The target is a TTHB210-like domain-containing protein.

Target sequence: MNRQLAAASLLVILTASVVEAQTSPAPSGPPPRGFKRVSDLVKIPRFLPGLGALYVRPETLPVGPFLAYDRRGRRVSTIYMIPVEDIGNRKKFDLAGFAGRNDHVSIYFNEGHPGVEMPHYHVVIWHVNKAGEARVAK

Starting nanobody, numbered sequentially rather than by an antibody scheme: QWQLVESGGGLVQAGGSLRLSCTASGFTVSDYAMGWYRQTAGNEREWVAFIESDGETEYADSVKGRFTISRDNAKNTVYLQMNSLKPEDTAVYYCAAWETSRGPRFHWGQGTPVTVSS

This is the structural model for those sequences.
């Protein structure tokens, strides 16, 4: 009787431990070594609605990867900027994924902007679900 | 669909003031980052100021303390108040917007010329 009650209590403790592990937040923090804020490299807004705050290793321009953060410093996506000319020239790209959650990908055309002035595609690897895109909408 | 129309440029003497306006259509200026760039003949466009979607502002070192960017949401308009103008401020001034409806991209106005005489 007392041993069965003790075993039931231990199972409740083990369940609480599993719940704590399942609720661990995704890491937030500064960008990895070698990444610079894009707004410090070229004169664009510090926060880009639809993308977030962007960081890149300068030697990887124009393609990236670009790391995108929401206003609370949490990673939301990884972005590659693929020049249209490179696609027309049939270039092969081996693009690194983000270790961790990769929920969905958005691909859309861009005519060019400061920092990547030629026509290109944004390949956006989202680390949040579709609803989570709202974290960088504004 | 998105349009930016600059106005308010002209000739002004050094030390004078001028207010540029950028009226937007097709989008709401407060939902996006807006800015001003300027260009002199033979040079690339130079950044002047931004107003972020959250209302925070940023300025190039060359204009800090003299220029103020602002917006009037009721008129869907962004302003650049330029005070203590110098001959080196002579340029064509362009309004810009980071449009996001089909992915972030820059939209430019056609520009408004500013001449500052010594």
């Amino acid at each position: 009787m007392n041993r069965q009650l003790a075993a039931a209590s231990l199972l409740v403790i083990l369940t609480a431990s599993v719940v704590e592990a399942q609720t661990s937040p995704a890491p937030s923090g500064p960008p990895p070594r070698g990444f610079k804020r894009v707004s410090d490299l070229v004169k664009i807004p510090r926060f880009l609605p639809g993308l977030g705050a962007l960081y890149v290793r300068p030697e990887t321009l124009p393609v990236g990867p670009f790391l995108a953060y929401d206003r609370r410093g949490r990673r939301v996506s990884t972005i590659y900027m693929i020049p249209v000319e490179d696609i027309g020239n049939r270039k092969k790209f081996d693009l690194a994924g983000f270790a961790g959650r990769n929920d969905h990908v958005s691909i859309y055309f861009n005519e060019g902007h400061p920092g990547v002035e030629m026509p290109h595609y944004h390949v956006v690897i989202w680390h949040v679900n579709k609803a989570g895109e709202a974290r960088v909408a504004k | 669909q998105w349009q930016l129309v600059e106005s308010g440029g002209g000739l002004v003497q050094a030390g004078g003031s001028l207010r540029l306006s950028c009226t937007a259509s097709g989008f709401t200026v407060s939902d996006y980052a807006m800015g001003w760039y300027r260009q002199t003949a033979g040079n690339e466009r130079e950044w002047v100021a931004f107003i972020e979607s959250d209302g925070e502002t940023e300025y190039a070192d060359s204009v800090k303390g003299r220029f103020t960017i602002s917006r009037d949401n009721a008129k869907n308009t962004v302003y650049l108040q330029m005070n203590s103008l110098k001959p080196e401020d002579t340029a064509v001034y362009y309004c810009a917007a980071w449009e996001t409806s089909r992915g972030p991209r820059f939209h430019w106005g056609q520009g408004t010329p500013v001449t500052v005489s010594s």

All structures and binding effects described here come from computation, not from measurement.

R102V may render the binder less potent than the starting design, our initial reference, according to the prediction. Arg102 in the binder's CDR3 only grazes target Tyr108 and Phe109, and the valine mutant cannot be placed reliably. Such light contacts do not explain the loss.

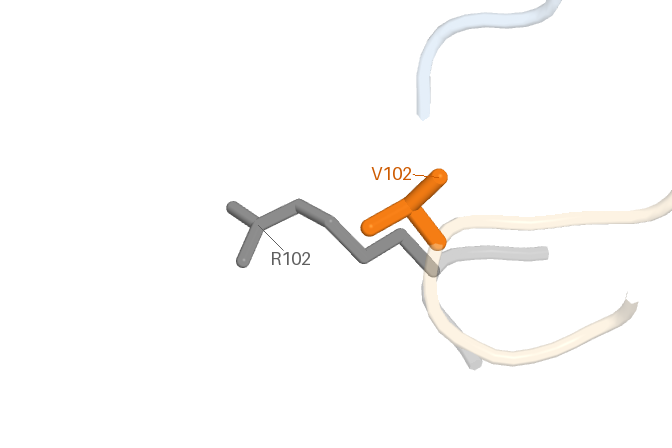
R102V, with no target residue near enough to draw; close-ups show the old side chain in gray, the new one in orange and target residues in blue. Dashes in these pictures mark polar contacts in a single prediction; some don't hold up in repeat predictions, and the text doesn't count them.

Carrying W98Y, the binder is predicted to bind worse than the reference. Trp98 in CDR3 rests against target Leu48 and His113. The tyrosine's position is uncertain, but this lone mutation suggests that being aromatic is not enough: the broader indole ring may cover this patch better.

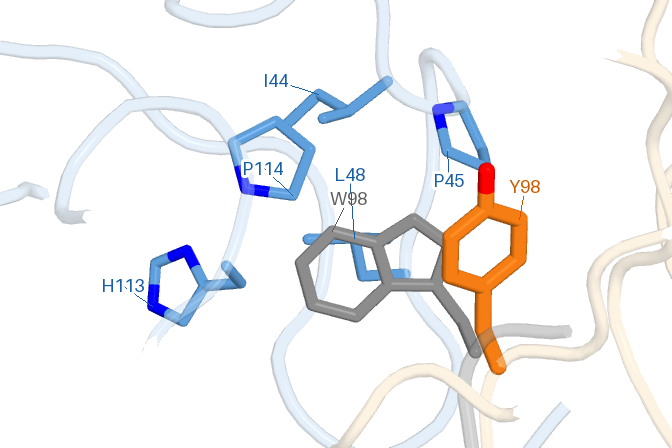
W98Y beside target Ile44, Pro45, Leu48, His113 and Pro114.

W98S with T100Y likely makes a poorer binder than the reference, by prediction. Serine removes the ring that meets target Leu48 and His113, while tyrosine enlarges a CDR3 residue lying against target Pro49. No dependable pose emerges, and either mutation could be responsible.

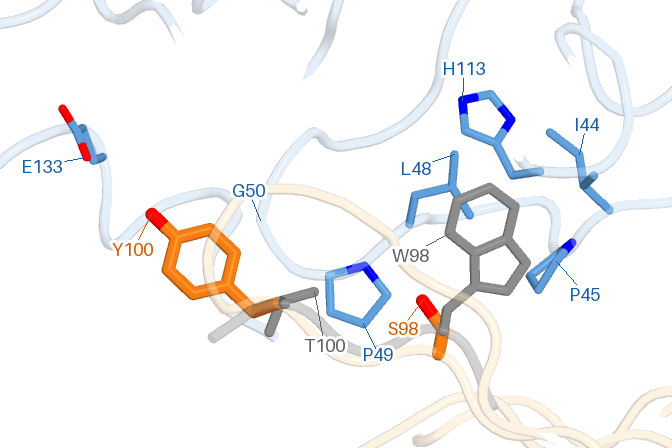
W98S and T100Y near target Pro45, Leu48, Pro49, Gly50 and His113.

When A33D and T100F are modeled together, the complex is strongly destabilized relative to the reference. Ala33 in CDR1 touches target Pro45, and binder Thr100 touches target Pro49. The new contacts are unresolved, though a charge beside one proline and a bulky ring beside the other could both be costly.

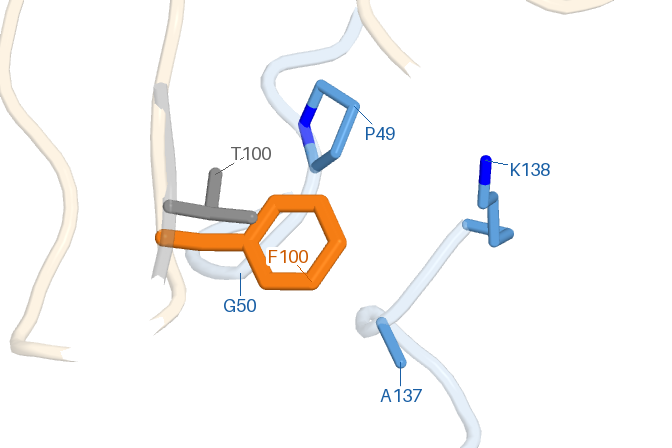
T100F with target Pro49, Gly50, Ala137 and Lys138.

E56D, W98R and P104Y may leave the binder far less potent than the reference in predicted binding. Glu56 in CDR2 forms a salt bridge with target Arg46. Pro104 in CDR3 nestles against target Gly50, Leu51 and Tyr108, its backbone hydrogen-bonded to Asn110. With the binder's Trp98 also replaced and no trustworthy pose, the effects cannot be separated.

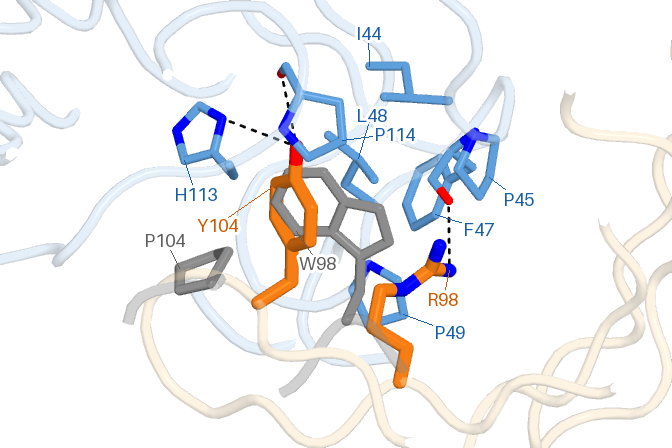
P104Y and W98R near target Pro45, Leu48, Pro49, His113 and Pro114.

Carrying S53T and W98R, the binder is expected to bind far worse than the reference. Ser53 in CDR2 hydrogen-bonds to target Arg71, and threonine keeps a hydroxyl. Arginine is the more drastic change, putting a charge where a ring meets target Leu48. That makes it the likelier cause, although the mutant's placement is uncertain.

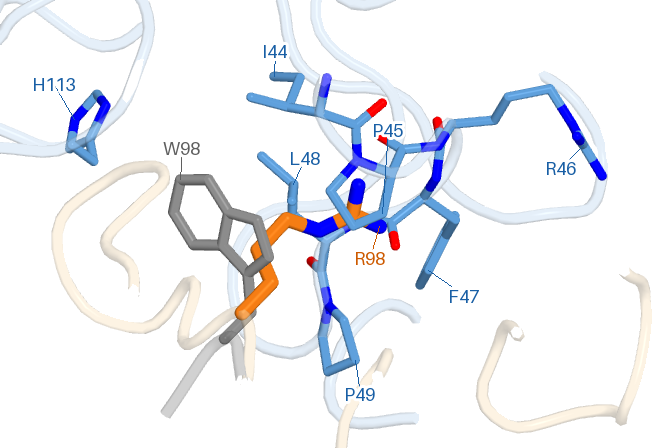
W98R laid onto the earlier design's pose, with target Pro45, Arg46, Leu48 and His113.

A33D, S53Y and P104F give what is likely a poorer binder than the reference, as computed. They alter the binder residues facing target Pro45, Arg71 and the patch around Leu51, respectively. With three loops changed and no clear pose, this says little about any one position.

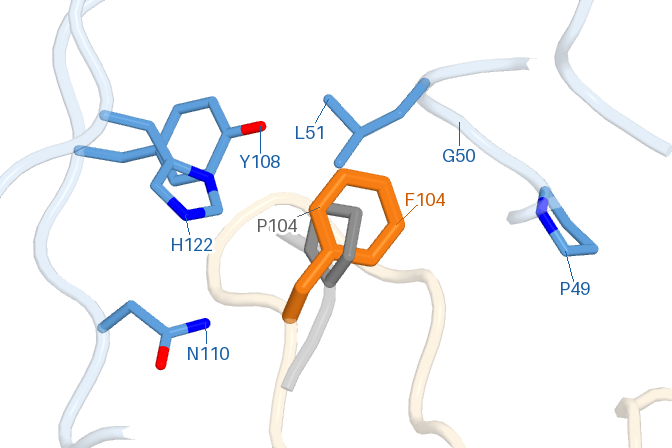
P104F among target Pro49, Gly50, Leu51, Tyr108, Asn110 and His122.

When E56D and W98R are modeled as a pair, the complex is far less stable than the reference. Aspartate keeps the charge that pairs with target Arg46, but has less reach. The new contacts are unknown. Every mutant containing W98R has fared very badly, which casts suspicion on it without isolating it.

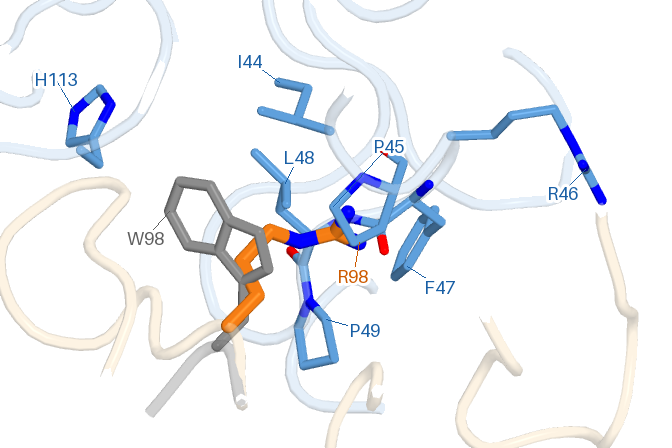
W98R superimposed on the earlier design's pose, near target Ile44, Pro45, Leu48 and His113.

A33D alone may render the binder far less potent than the reference, the prediction indicates. The methyl group of binder Ala33 sits against target Pro45. Aspartate yields no settled pose; plausibly, its carboxylate would have to shed water beside a nonpolar ring that offers no hydrogen bond in return.

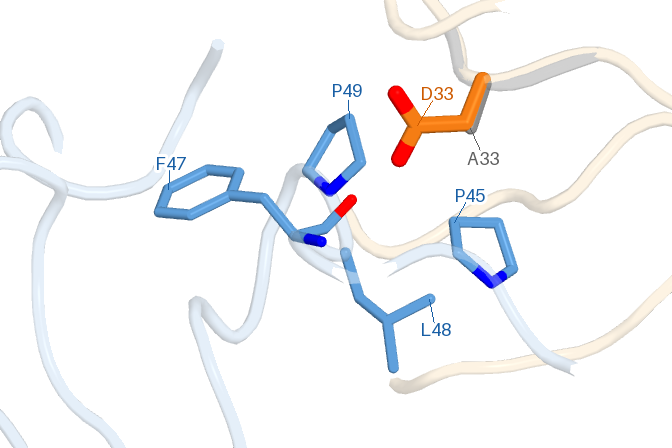
A33D laid onto the earlier design's pose, with target Pro45, Phe47, Leu48 and Pro49.

Carrying F50M and T100I, the binder is predicted to bind better than the reference, and this mutant becomes the new reference. Phe50 in CDR2 lies across target Lys43, Ile44 and Pro45, whereas methionine keeps only Pro45. Binder Ile100 meets target Pro49 as threonine does, but with a wholly nonpolar side chain that may suit the proline better.

The pose also shifts. In the binder's framework, Glu44 gains a hydrogen bond to the backbone of target Gly115 and contact with target Glu117, while binder Glu46 reaches target Lys43. Binder Tyr37 loses its hydrogen bond to that lysine's backbone, Trp47 loses its packing there, and Ala33 leaves target Pro45. The gain may reflect this reseating, and neither mutation can be credited alone.

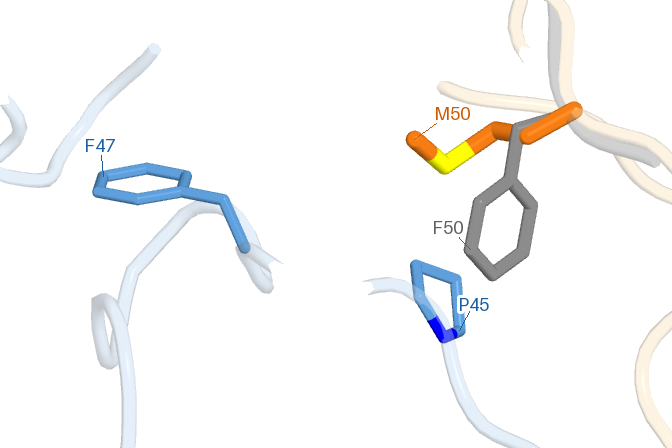
F50M, with the old binder laid onto the new pose, beside target Pro45 and Phe47.

E52K, G103I and P104F likely make a far poorer binder than the new reference, by prediction. Glu52 in CDR2 now forms a salt bridge with target Arg71, so lysine could turn attraction into repulsion. In CDR3, replacing Gly103, which skims target Tyr108, together with Pro104 could reshape the loop. No reliable pose is available to distinguish these ideas.

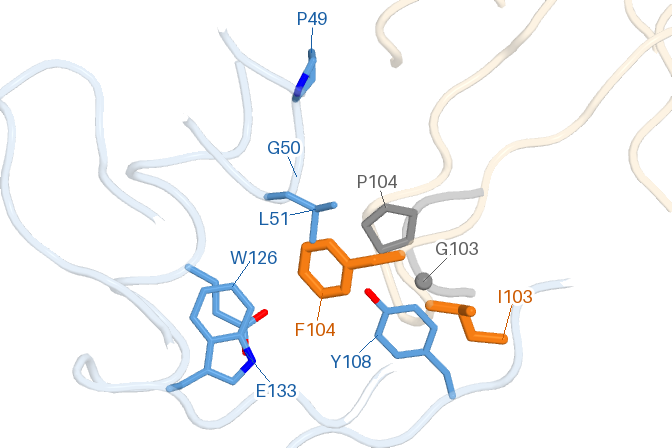
P104F and G103I near target Pro49, Gly50, Leu51 and Tyr108.

When S53W and R105W are modeled, the complex is greatly destabilized compared with the reference. Binder Ser53 now only brushes target Lys138, but Arg105 in CDR3 forms a salt bridge with target Glu111. Tryptophan cannot replace that pairing, and its bulk may be awkward at either site, though the mutant's geometry remains undetermined.

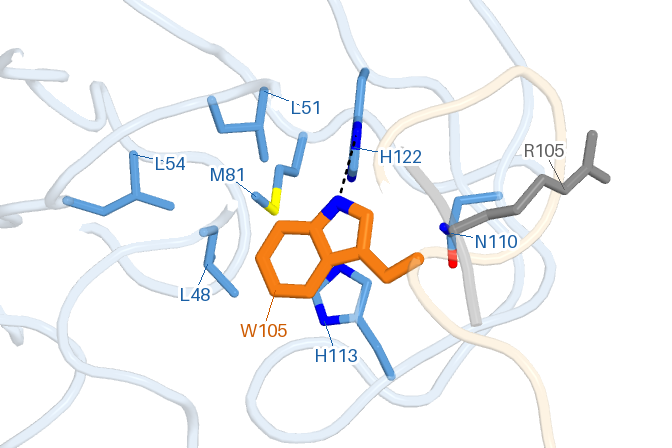
R105W with target Leu48, Leu51, Asn110, His113 and His122.

E52F may render the binder far more potent than the reference in predicted binding, and it is carried forward. Binder residue 52 gives up its salt bridge with target Arg71 and lays a ring against target Pro49, while binder Glu44 gains contact with target Pro114. Aromatic rings pack well against proline, and this probably outweighs a charge pair that must compete with water.

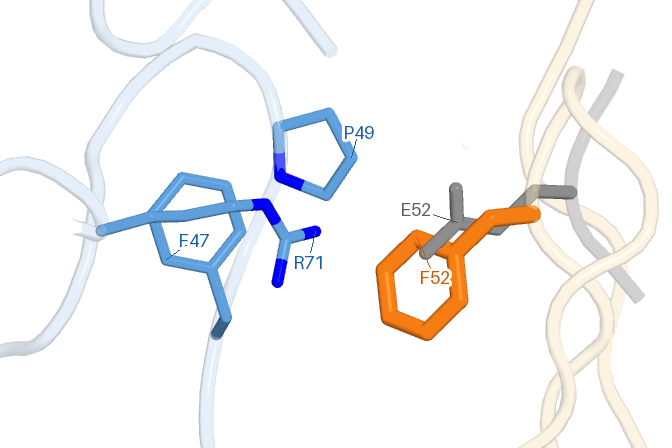
E52F beside target Phe47, Pro49 and Arg71.

Carrying A33D, M50F and W98F, the binder is expected to bind far worse than the updated reference. In that reference, binder Ala33 lightly touches target Pro49, and Met50 meets target Pro45. Binder Trp98 covers target Leu48, Pro49 and Leu51 and hydrogen-bonds to the Pro49 backbone. Phenylalanine is smaller and lacks the indole's hydrogen-bond donor, but A33D has already hurt on its own. Without a credible pose, the cause stays open.

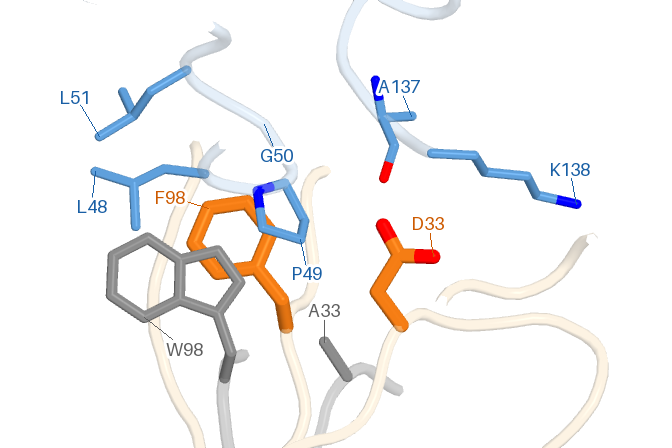
W98F and A33D near target Leu48, Pro49, Gly50 and Leu51.

E58R gives what is likely a far poorer binder than the reference, as computed. Glu58 in CDR2 forms a salt bridge with target Arg46, whereas arginine finds no lasting partner. Binder Glu44 also loses contact with target Pro114. Binder Lys64 no longer sits near the like charge of target Arg46, but that relief apparently cannot offset the lost attraction.

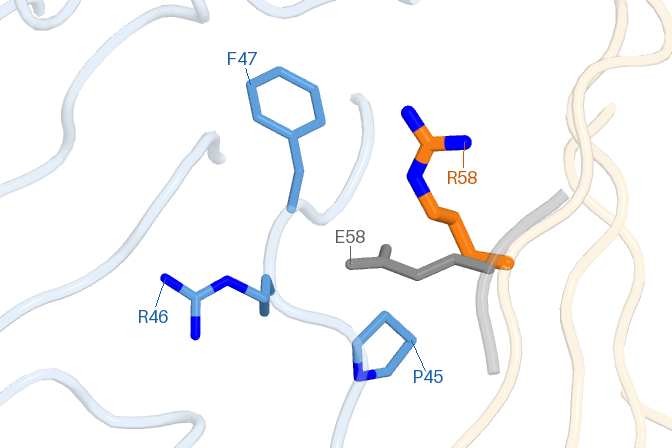
E58R with target Pro45, Arg46 and Phe47.

When S53T, P104W and F106L are modeled, the complex is stabilized relative to the reference, and all three are kept. Binder Trp104 retains proline's contacts with target Gly50, Leu51, Tyr108 and Asn110, adding packing against His113 and His122 and a hydrogen bond to the Pro49 backbone. Binder Thr53, like serine, hardly reaches target Lys138. In CDR3, Leu106 only skims target His113 and Pro114, where phenylalanine packs.

Elsewhere, binder Ala33 and Met50 gain contact with target Pro49, and binder Tyr37 with target Pro114. Binder Trp98 loses its packing with target Leu48 and Leu51 and its hydrogen bond to Pro49. The large, hydrogen-bonding indole at 104 is a plausible source of the gain, but no mutant isolates it. Likewise, tyrosine and phenylalanine there fared badly only alongside other mutations.

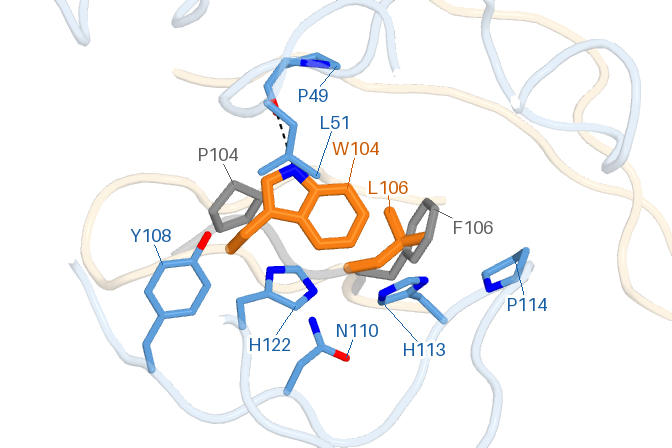
P104W and F106L among target Pro49, Leu51, Tyr108, Asn110, His113, Pro114 and His122.

This mutant is the best design overall, carrying F50M, E52F, S53T, T100I, P104W and F106L. It is predicted to bind far better than the starting nanobody, and its interface is modeled with confidence.

Final sequence: QWQLVESGGGLVQAGGSLRLSCTASGFTVSDYAMGWYRQTAGNEREWVAMIFTDGETEYADSVKGRFTISRDNAKNTVYLQMNSLKPEDTAVYYCAAWEISRGWRLHWGQGTPVTVSS

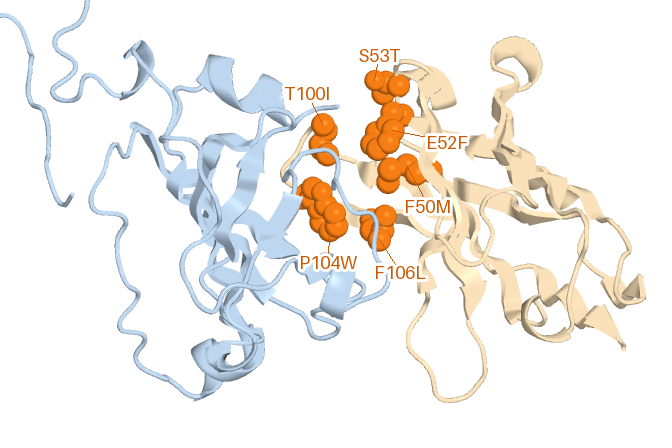
The whole final complex, with the target in pale blue, the binder in pale orange and side chains that differ from the start as orange spheres.

The predictions favor a binder that covers the target's Pro45 to Leu51 loop with nonpolar side chains. That means a small alanine at binder position 33, phenylalanine at 52 and tryptophan at 98, each supported by a single-mutation comparison. Methionine at 50 and isoleucine at 100 are favored as a pair. Tryptophan at 104, favored within a combination, links that loop to target Tyr108, His113 and His122. The binder's framework contributes too: Tyr37, Glu44 and Trp108 meet target Pro114, while binder Glu46 and Trp47 meet target Lys43.

Around this core, the predictions favor keeping binder Arg105 opposite target Glu111, although it was never changed alone. They also prefer glutamate to arginine at binder position 58, even though its salt bridge is not among the final design's main contacts. They disfavor aspartate at 33 and every tested design that replaces Trp98. Salt bridges are best judged individually: reversing the charge at 58 is predicted to be very costly, whereas trading the one at 52 for aromatic packing brings the largest predicted gain of any step.